# Shaping a minibinder for a Leptospiraceae protein tyrosine phosphatase

The starting design is an 88-residue minibinder that meets its target, a protein tyrosine phosphatase from Leptospiraceae, through its N-terminal loop and its first and third helices.

Target sequence: MERKIKVLFVCLGNICRSPAAEAVFRLLVNQANLSDRFEIDSAGTGSWHEGELADPRMRKTAKKHGIEMTHHARQIKKKDLEYYDYIFVMDGKNYFDVKHIANNQTEKNKIIKLRRFDDSVENEPDVPDPYYGDIRGFEEVWSIVSRSGKGVLEWIMQNSPECFQK

Starting binder sequence: QPRVDFERMSPEERRAYRRYRRARRELVESGGGGSSRLRRREEEAFAGLSPENQAAAAANSARLDRVLDRISSASSRRRRRRRRRRRQ

Here is the predicted structure of the unmutated complex.
Amino acid sequence: MERKIKVLFVCLGNICRSPAAEAVFRLLVNQANLSDRFEIDSAGTGSWHEGELADPRMRKTAKKHGIEMTHHARQIKKKDLEYYDYIFVMDGKNYFDVKHIANNQTEKNKIIKLRRFDDSVENEPDVPDPYYGDIRGFEEVWSIVSRSGKGVLEWIMQNSPECFQK
Amino acid sequence: QPRVDFERMSPEERRAYRRYRRARRELVESGGGGSSRLRRREEEAFAGLSPENQAAAAANSARLDRVLDRISSASSRRRRRRRRRRRQ
Repeated sequence: MERKIKVLFVCLGNICRSPAAEAVFRLLVNQANLSDRFEIDSAGTGSWHEGELADPRMRKTAKKHGIEMTHHARQIKKKDLEYYDYIFVMDGKNYFDVKHIANNQTEKNKIIKLRRFDDSVENEPDVPDPYYGDIRGFEEVWSIVSRSGKGVLEWIMQNSPECFQK
Repeated sequence: QPRVDFERMSPEERRAYRRYRRARRELVESGGGGSSRLRRREEEAFAGLSPENQAAAAANSARLDRVLDRISSASSRRRRRRRRRRRQ
């Protein structure tokens, strides 16, 4: 009945960080019994991996935590800036690239670095790109997006309390 | 319809808000049996918010706590089911 809150997670290739963040956030929302209030997706600033499943190492990491990652990579489009209410980017380069395709200040205001909501750090550091590292880097990303995902959910509920007043 | 105005917070107030939310989360995850140290941290962090944001945070805390409790409970059930499936 009520309008869904639309959330997009964005990284470079849409095969490691952003689809992990998407999958974790979807699980958290399900666990909170709020699935009917959210529409969740992820995208990449580049197009190199369009159509691909997430990196096998990220999928293996997610599976250890009980999650199957099924997202197929896609590139972010200008229309995503209009459509989504919140766009969470993984690093400063992602922020810059997404901001560059925004049409106005309202759209620019939707773009937020994910680790603003990681309560274990102070200054909104980047989510490290695990692609060129070992499996420890993938576990680190998983830990970061899990912690940040809880913060995002809490913050969205505080930022839009009228959407959750049933 | 009070809301926490994160955008108008100074960096110091944002840190206080994050500490407050972290303390609340820990209290919920401990099943309501949080330590006096944890409650003190919550109180100190809450005091760092503006009066307007204190009112908004307090008004929303029960709802957020229920959400966190659902997540914690669901996570525990998932871990137990996965362990049972692996043991055959």

In the binder's loop, Phe6 and Glu7 meet target Arg116. From its first helix, Arg21 and Arg25 form salt bridges in an acidic patch made by target Asp119 and Glu154. Its third helix lays Leu64 and Val67 against target Met157, and Ile71 against target Ala32.

All structures and outcomes here are computed rather than measured, with each mutant's effect inferred from a model's assessment of the interface. Every mutant is made from, and compared with, the best design so far, called the incumbent. Mutations are always in the binder.

## Phe6 to Trp and Arg78 to Gln

What follows from a larger ring in the loop and one less charge on the third helix?

Prediction: The mutant ranks higher and becomes the incumbent. Binder Phe6 rests against target Arg116, and Trp6 keeps that contact while also reaching target Trp155. An indole offers a broad face suited to both arginine and aromatic neighbours. Binder Gln78 gives up the arginine's hydrogen bond to the backbone of target Gly66 and only grazes the surface. The added loop contact is a plausible source of the gain, although neither mutation is tested alone.

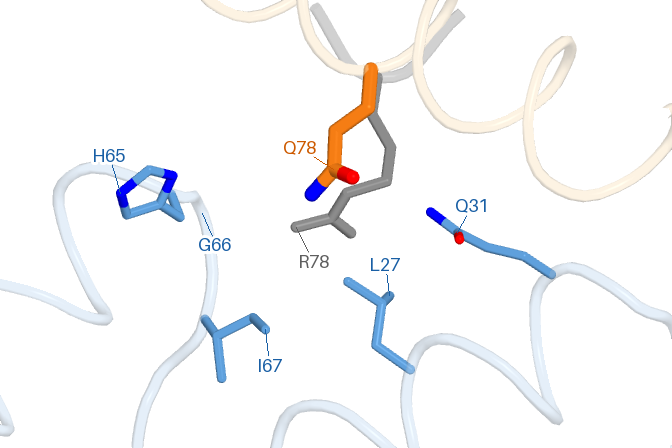
Arg78 to Gln near target Gln31, His65 and Gly66, with the old side chain gray, the new one orange and target residues blue. Here and below, any dashes link polar atoms that lie close in one sampled model; the discussion ignores those that don't recur across predictions.

## Gln1 to Asn and Arg3 to Tyr

How does the tip of the loop respond to a shorter amide and an aromatic ring?

Prediction: The modelled interaction gets much weaker, so the incumbent stays. Binder Arg3 forms a salt bridge with target Glu162 and a hydrogen bond to the backbone of target Asn159, whereas neutral Tyr3 simply lies against Asn159. Both mutated residues lose touch with target Pro161. Binder Val4 and Trp6 also come away from target Trp155, suggesting that the tip helps seat the rest of the loop.

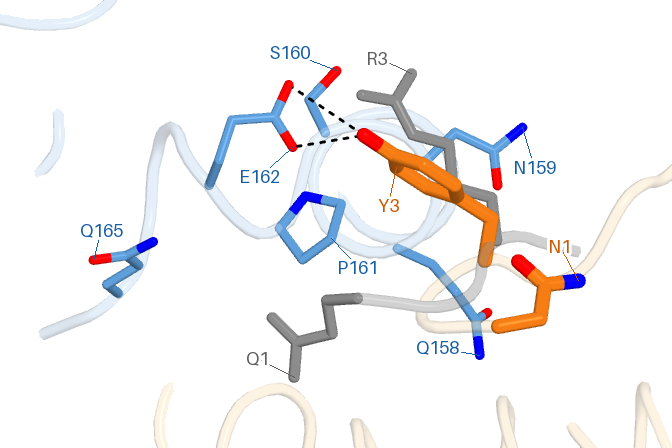
Arg3 to Tyr and Gln1 to Asn beside target Asn159, Pro161 and Glu162.

## Pro2 to Leu and Val4 to Ile

What do larger aliphatic side chains do in the same loop?

Prediction: This pair comes out ahead and is carried forward. Binder Ile4 keeps the valine's contacts with target Trp155 and Gln158, and its backbone now hydrogen-bonds to target Asn159. Binder Tyr17 also settles against Trp155. Binder Leu2, like the proline, makes only glancing contact. Isoleucine's extra carbon may improve the fit, or removing proline may free the backbone to adjust.

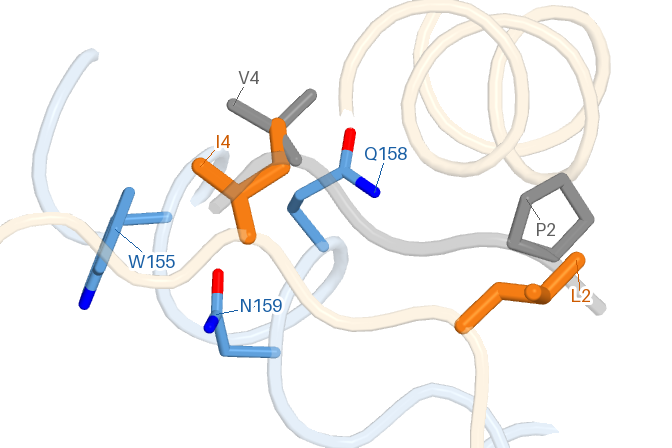
Val4 to Ile and Pro2 to Leu with target Trp155, Gln158 and Asn159.

## Ile4 to Phe, Arg25 to Gln and Arg66 to Met

What happens when a ring enters the loop and each contacting helix loses an arginine?

Prediction: The mutant ranks far lower and is dropped. Binder Phe4 no longer nestles against target Trp155, and its backbone hydrogen bond shifts there from target Asn159. Binder Gln25 cannot maintain the salt bridges to target Asp119 and Glu154. Binder position 66 has no lasting contact either way. A poorly fitting ring and the lost charge pairs could both contribute.

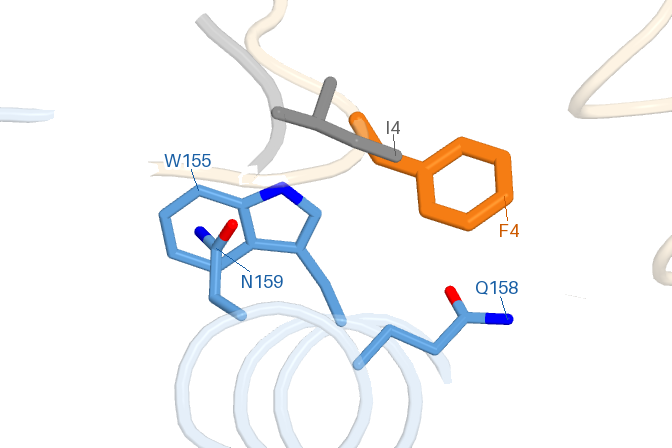
Ile4 to Phe beside target Trp155, Gln158 and Asn159.

## Arg25 to Gln and Arg63 to Tyr

How does the same glutamine fare alongside a tyrosine on the third helix?

Prediction: Predicted binding is weaker, and the incumbent holds. Binder Gln25 again loses both salt bridges, resting on target Lys150 instead, and binder Arg21 loses its bridge to target Glu154. Binder Tyr63 preserves the arginine's contacts with target Met157 and Phe164 and adds a hydrogen bond to the Phe164 backbone. The disturbed acidic patch seems the likelier cause, though the mutations are not separated.

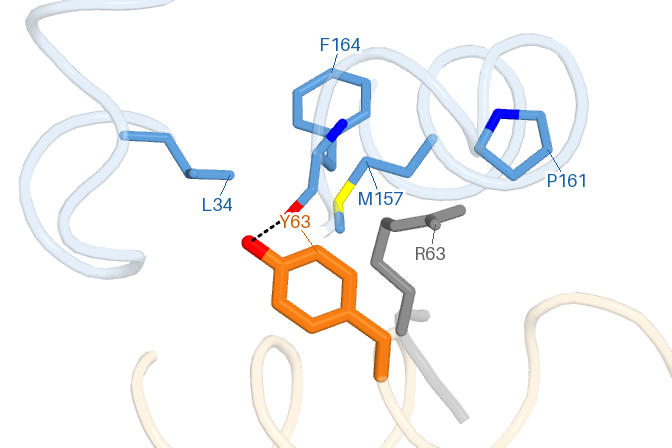
Arg63 to Tyr near target Met157, Pro161 and Phe164.

## Tyr17 to Leu and Arg25 to Phe

What is the effect of making two first-helix positions nonpolar?

Prediction: The ranking is essentially unchanged, and neither mutation is kept. Binder Leu17 loses the tyrosine's contact with target Trp155. Binder Phe25 trades its salt bridges for contact with target Lys150, which binder Leu68 now touches too, while binder Glu29 loses its bridge to that lysine. Packing along the lysine's hydrocarbon stem may compensate better than glutamine does. The Arg25 salt bridges are therefore not indispensable in the model.

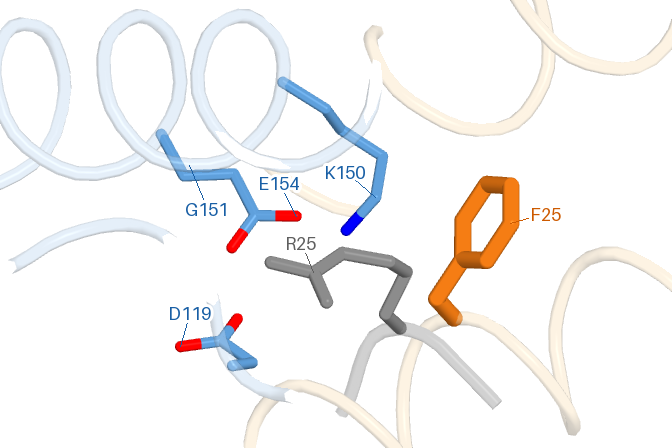
Arg25 to Phe among target Asp119, Lys150 and Glu154.

## Trp6 to Asp, Arg15 to His and Val67 to Trp

What comes of changing the loop and both contacting helices together?

Prediction: The mutant falls far behind and is discarded. The model cannot place it reliably, so only the old contacts offer clues. Binder Trp6 lies against target Arg116 and Trp155 and hydrogen-bonds to target Glu124, an acid that aspartate could repel. Binder Arg15 pairs with target Glu122, which mostly neutral histidine would do poorly. Binder Val67 sits among target Leu34, Leu153 and Met157, where tryptophan may be too large.

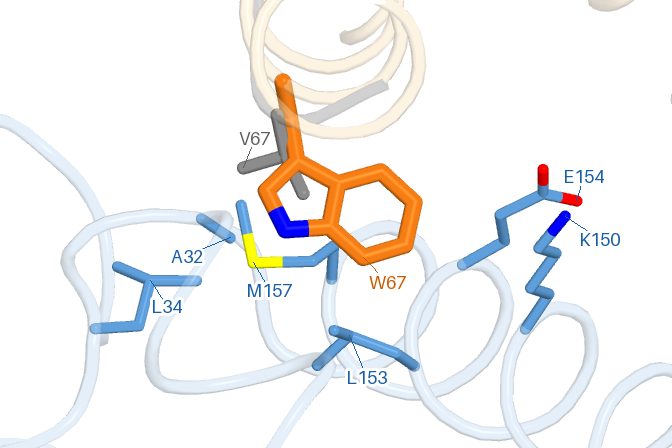
Val67 to Trp with target Leu34, Leu153 and Met157.

## Tyr17 to Trp and Ala57 to Phe

How does the interface take extra aromatic bulk on both helices?

Prediction: The modelled interaction weakens, leaving the incumbent in place. Binder Trp17 retains contact with target Trp155 and adds target Phe117, but binder Phe57 merely brushes target Gln158, as alanine does. Meanwhile, binder Trp6 loses its hydrogen bond to target Glu124 and binder Glu7 its salt bridge to target Arg116. One or both rings may nudge the loop out of position.

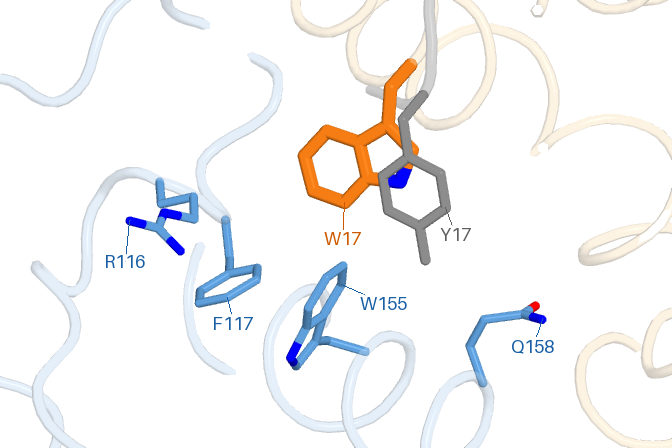
Tyr17 to Trp near target Arg116, Phe117 and Trp155.

## Glu7 to Ile, Arg19 to Leu and Ala57 to Trp

What if two charged residues turn aliphatic and position 57 takes an indole?

Prediction: The design ranks much lower and is set aside. Binder Ile7 forfeits the salt bridge to target Arg116, and binder Leu19 loses a marginal contact with target Glu122. Binder Trp57 does reach target Gln158, but binder Trp6 and Tyr17 both leave target Trp155. As in the previous mutant, a ring at 57 accompanies a disturbed loop, although the missing glutamate could also be responsible.

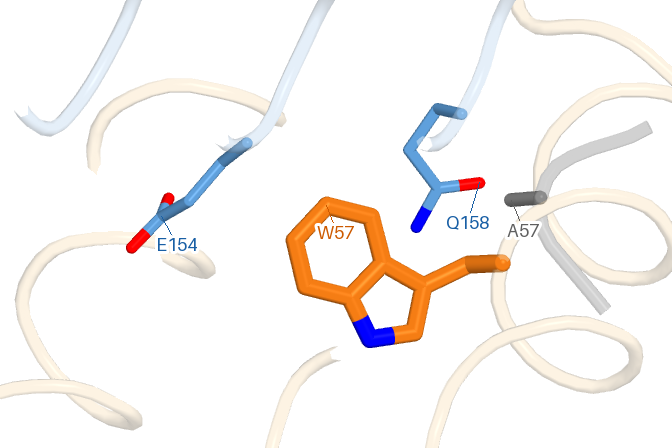
Ala57 to Trp beside target Glu154 and Gln158.

## Leu2 to Ala and Trp6 to Asp

What do smaller side chains, one of them acidic, do to the loop?

Prediction: Predicted binding is far weaker, and the incumbent remains. Binder Ala2 skims the target just as leucine does. Binder Asp6 still touches target Trp155 but loses target Arg116 and Glu124, despite a charge that might have suited the arginine. Binder Ile4 and Tyr17 also lose Trp155. These changes suggest that the ring at position 6 supports a whole cluster of contacts.

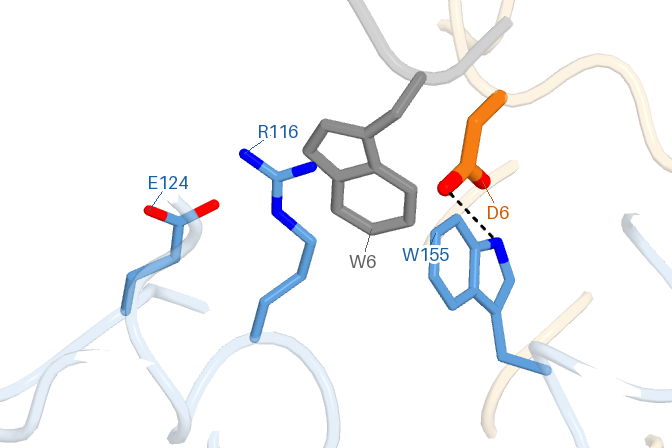
Trp6 to Asp with target Arg116, Glu124 and Trp155.

## Gln1 to Leu, Glu29 to Ile and Ile71 to Ala

What results from replacing two polar residues and trimming a hydrophobic one?

Prediction: This mutant comes out far behind and is not retained. With no dependable placement, its new contacts are unknown. In the incumbent, binder Gln1 grazes target Pro161, binder Glu29 pairs with target Lys150, and binder Ile71 covers target Gln31 and Ala32. The Glu29 bridge disappears in an earlier mutant without a net cost, so the gap alanine would leave is a reasonable suspect, though unproven.

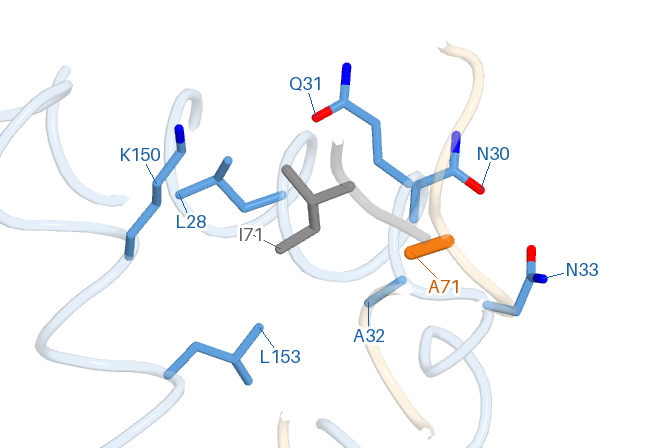
Ile71 to Ala near target Leu28, Gln31 and Ala32, with the mutant overlaid on the incumbent's pose.

## Tyr17 to Phe and Val67 to Thr

Does it matter if one position loses a hydroxyl and another gains one?

Prediction: The two designs rank about level, so the incumbent stays. Binder Phe17 meets target Trp155 as tyrosine does, suggesting that the hydroxyl adds little. Binder Thr67, similar to valine in shape but more polar, keeps target Met157 while losing target Leu34 and Leu153. A small side chain there appears tolerable even with less hydrophobic contact.

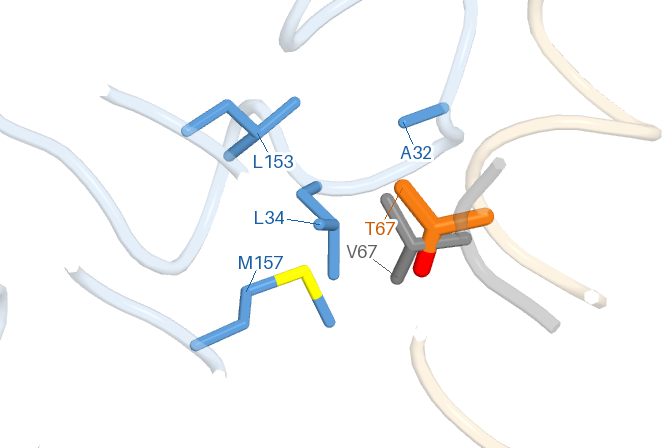
Val67 to Thr beside target Leu34, Leu153 and Met157.

## Ala23 to Leu, Ala57 to Ile and Leu64 to Met

How do three nonaromatic, hydrophobic replacements on the helices fare?

Prediction: The modelled interaction gets stronger, making this the new incumbent. Binder Leu23 has no persistent target contact, binder Ile57 only brushes target Gln158, and flexible binder Met64 keeps leucine's partners, target Glu154 and Met157. Elsewhere, binder Arg21 switches its salt bridge from Glu154 to target Asp119, binder Arg18 gains a hydrogen bond to the backbone of target Arg115, and binder Glu29 loses its bridge to target Lys150. A subtle reseating is possible, but the mutated residues' contacts do not explain the gain.

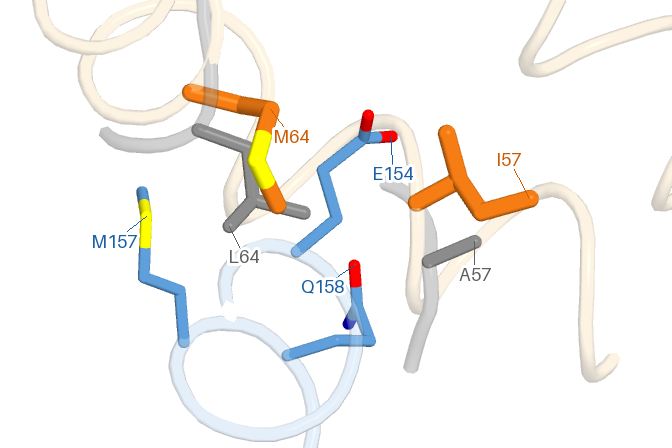
Leu64 to Met and Ala57 to Ile with target Glu154, Met157 and Gln158.

## Ala58 to Ile, Asn60 to Met and Ser75 to Glu

What do two hydrophobic residues and an acid bring to the third helix?

Prediction: The mutant neither gains nor loses appreciable ground and is not adopted. Binder Met60 settles against target Met157 and Pro161, where asparagine has little purchase. Binder Glu75 forms a salt bridge with target Lys150, while position 58 stays out of steady contact. Losses elsewhere, including binder Arg18's bond to the backbone of target Arg115, may offset these additions.

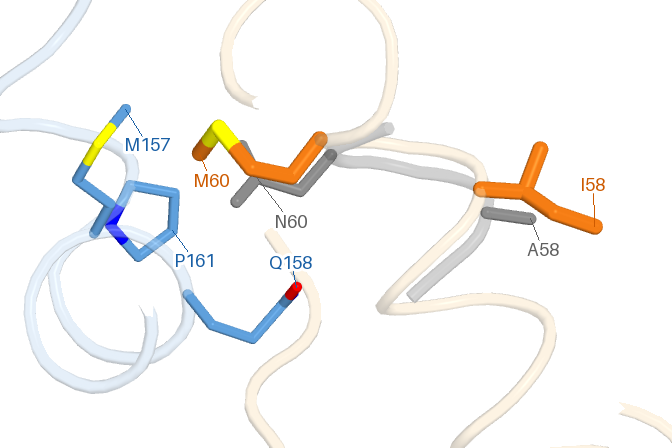
Asn60 to Met and Ala58 to Ile near target Met157, Gln158 and Pro161.

## Asn60 to Met and Asp69 to Arg

How does that methionine behave when paired with a charge reversal?

Prediction: Predicted binding is about the same, and the incumbent is kept. Binder Met60 lies against target Met157, Gln158 and Pro161, while binder position 69 has no regular partner with either charge. Both Met60 mutants add contact without advancing, suggesting that covering this patch contributes little.

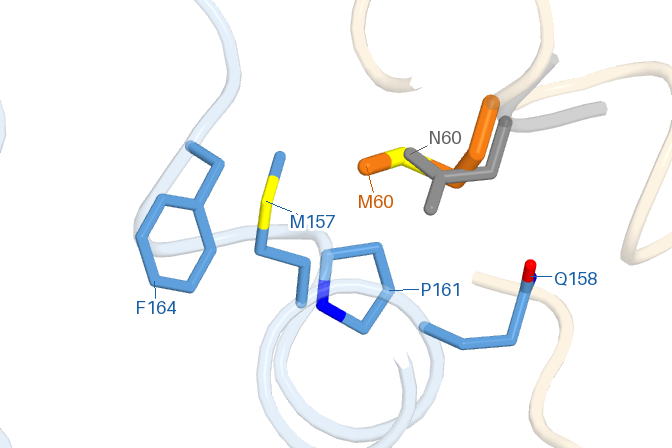
Asn60 to Met with target Met157, Gln158 and Pro161.

## The best design and what the target favors

The best design carries Pro2 to Leu, Val4 to Ile, Phe6 to Trp, Ala23 to Leu, Ala57 to Ile, Leu64 to Met and Arg78 to Gln. It ranks far higher than the start, with a confidently predicted interface.

Final binder sequence: QLRIDWERMSPEERRAYRRYRRLRRELVESGGGGSSRLRRREEEAFAGLSPENQAAIAANSARMDRVLDRISSASSRQRRRRRRRRRQ

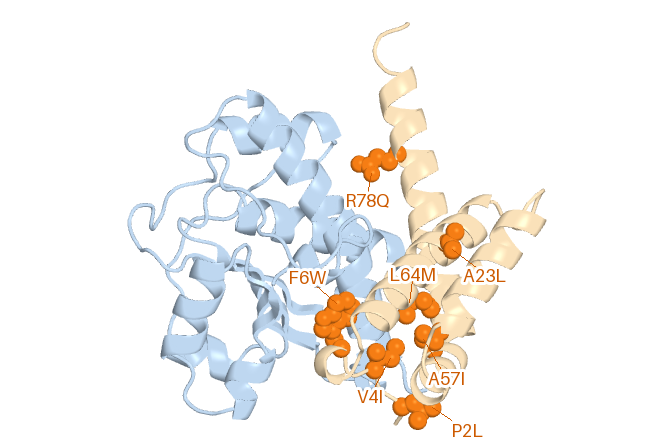
The whole final complex, with the target pale blue, the binder pale orange and side chains that differ from the start as orange spheres.

Because mutations are tested in groups, each position's preference is an inference. The predictions favor a binder loop seated around target Trp155, with a branched aliphatic residue at 4 and tryptophan at 6. They also favor keeping binder Arg3 near target Asn159 and binder Glu7 opposite target Arg116.

On the binder's first helix, Arg18, Arg21, Arg22 and Arg25 supply hydrogen bonds and salt bridges around target Asp119 and Glu154. Position 25 tolerates phenylalanine, at least alongside Leu17, and position 17 also accepts phenylalanine. On the third helix, the predictions favor methionine or leucine at 64 and a compact residue at 67 against target Met157, with isoleucine at 71 over target Gln31 and Ala32.

The changes to avoid, all seen only in lower-ranking combinations, include aspartate at binder position 6, glutamine at 25, alanine at 71, aromatic rings at 3, 4 or 57, and tryptophan at 17 or 67. Above all, the predictions disfavor added contacts that come at the expense of the loop's hold on target Arg116 and Trp155.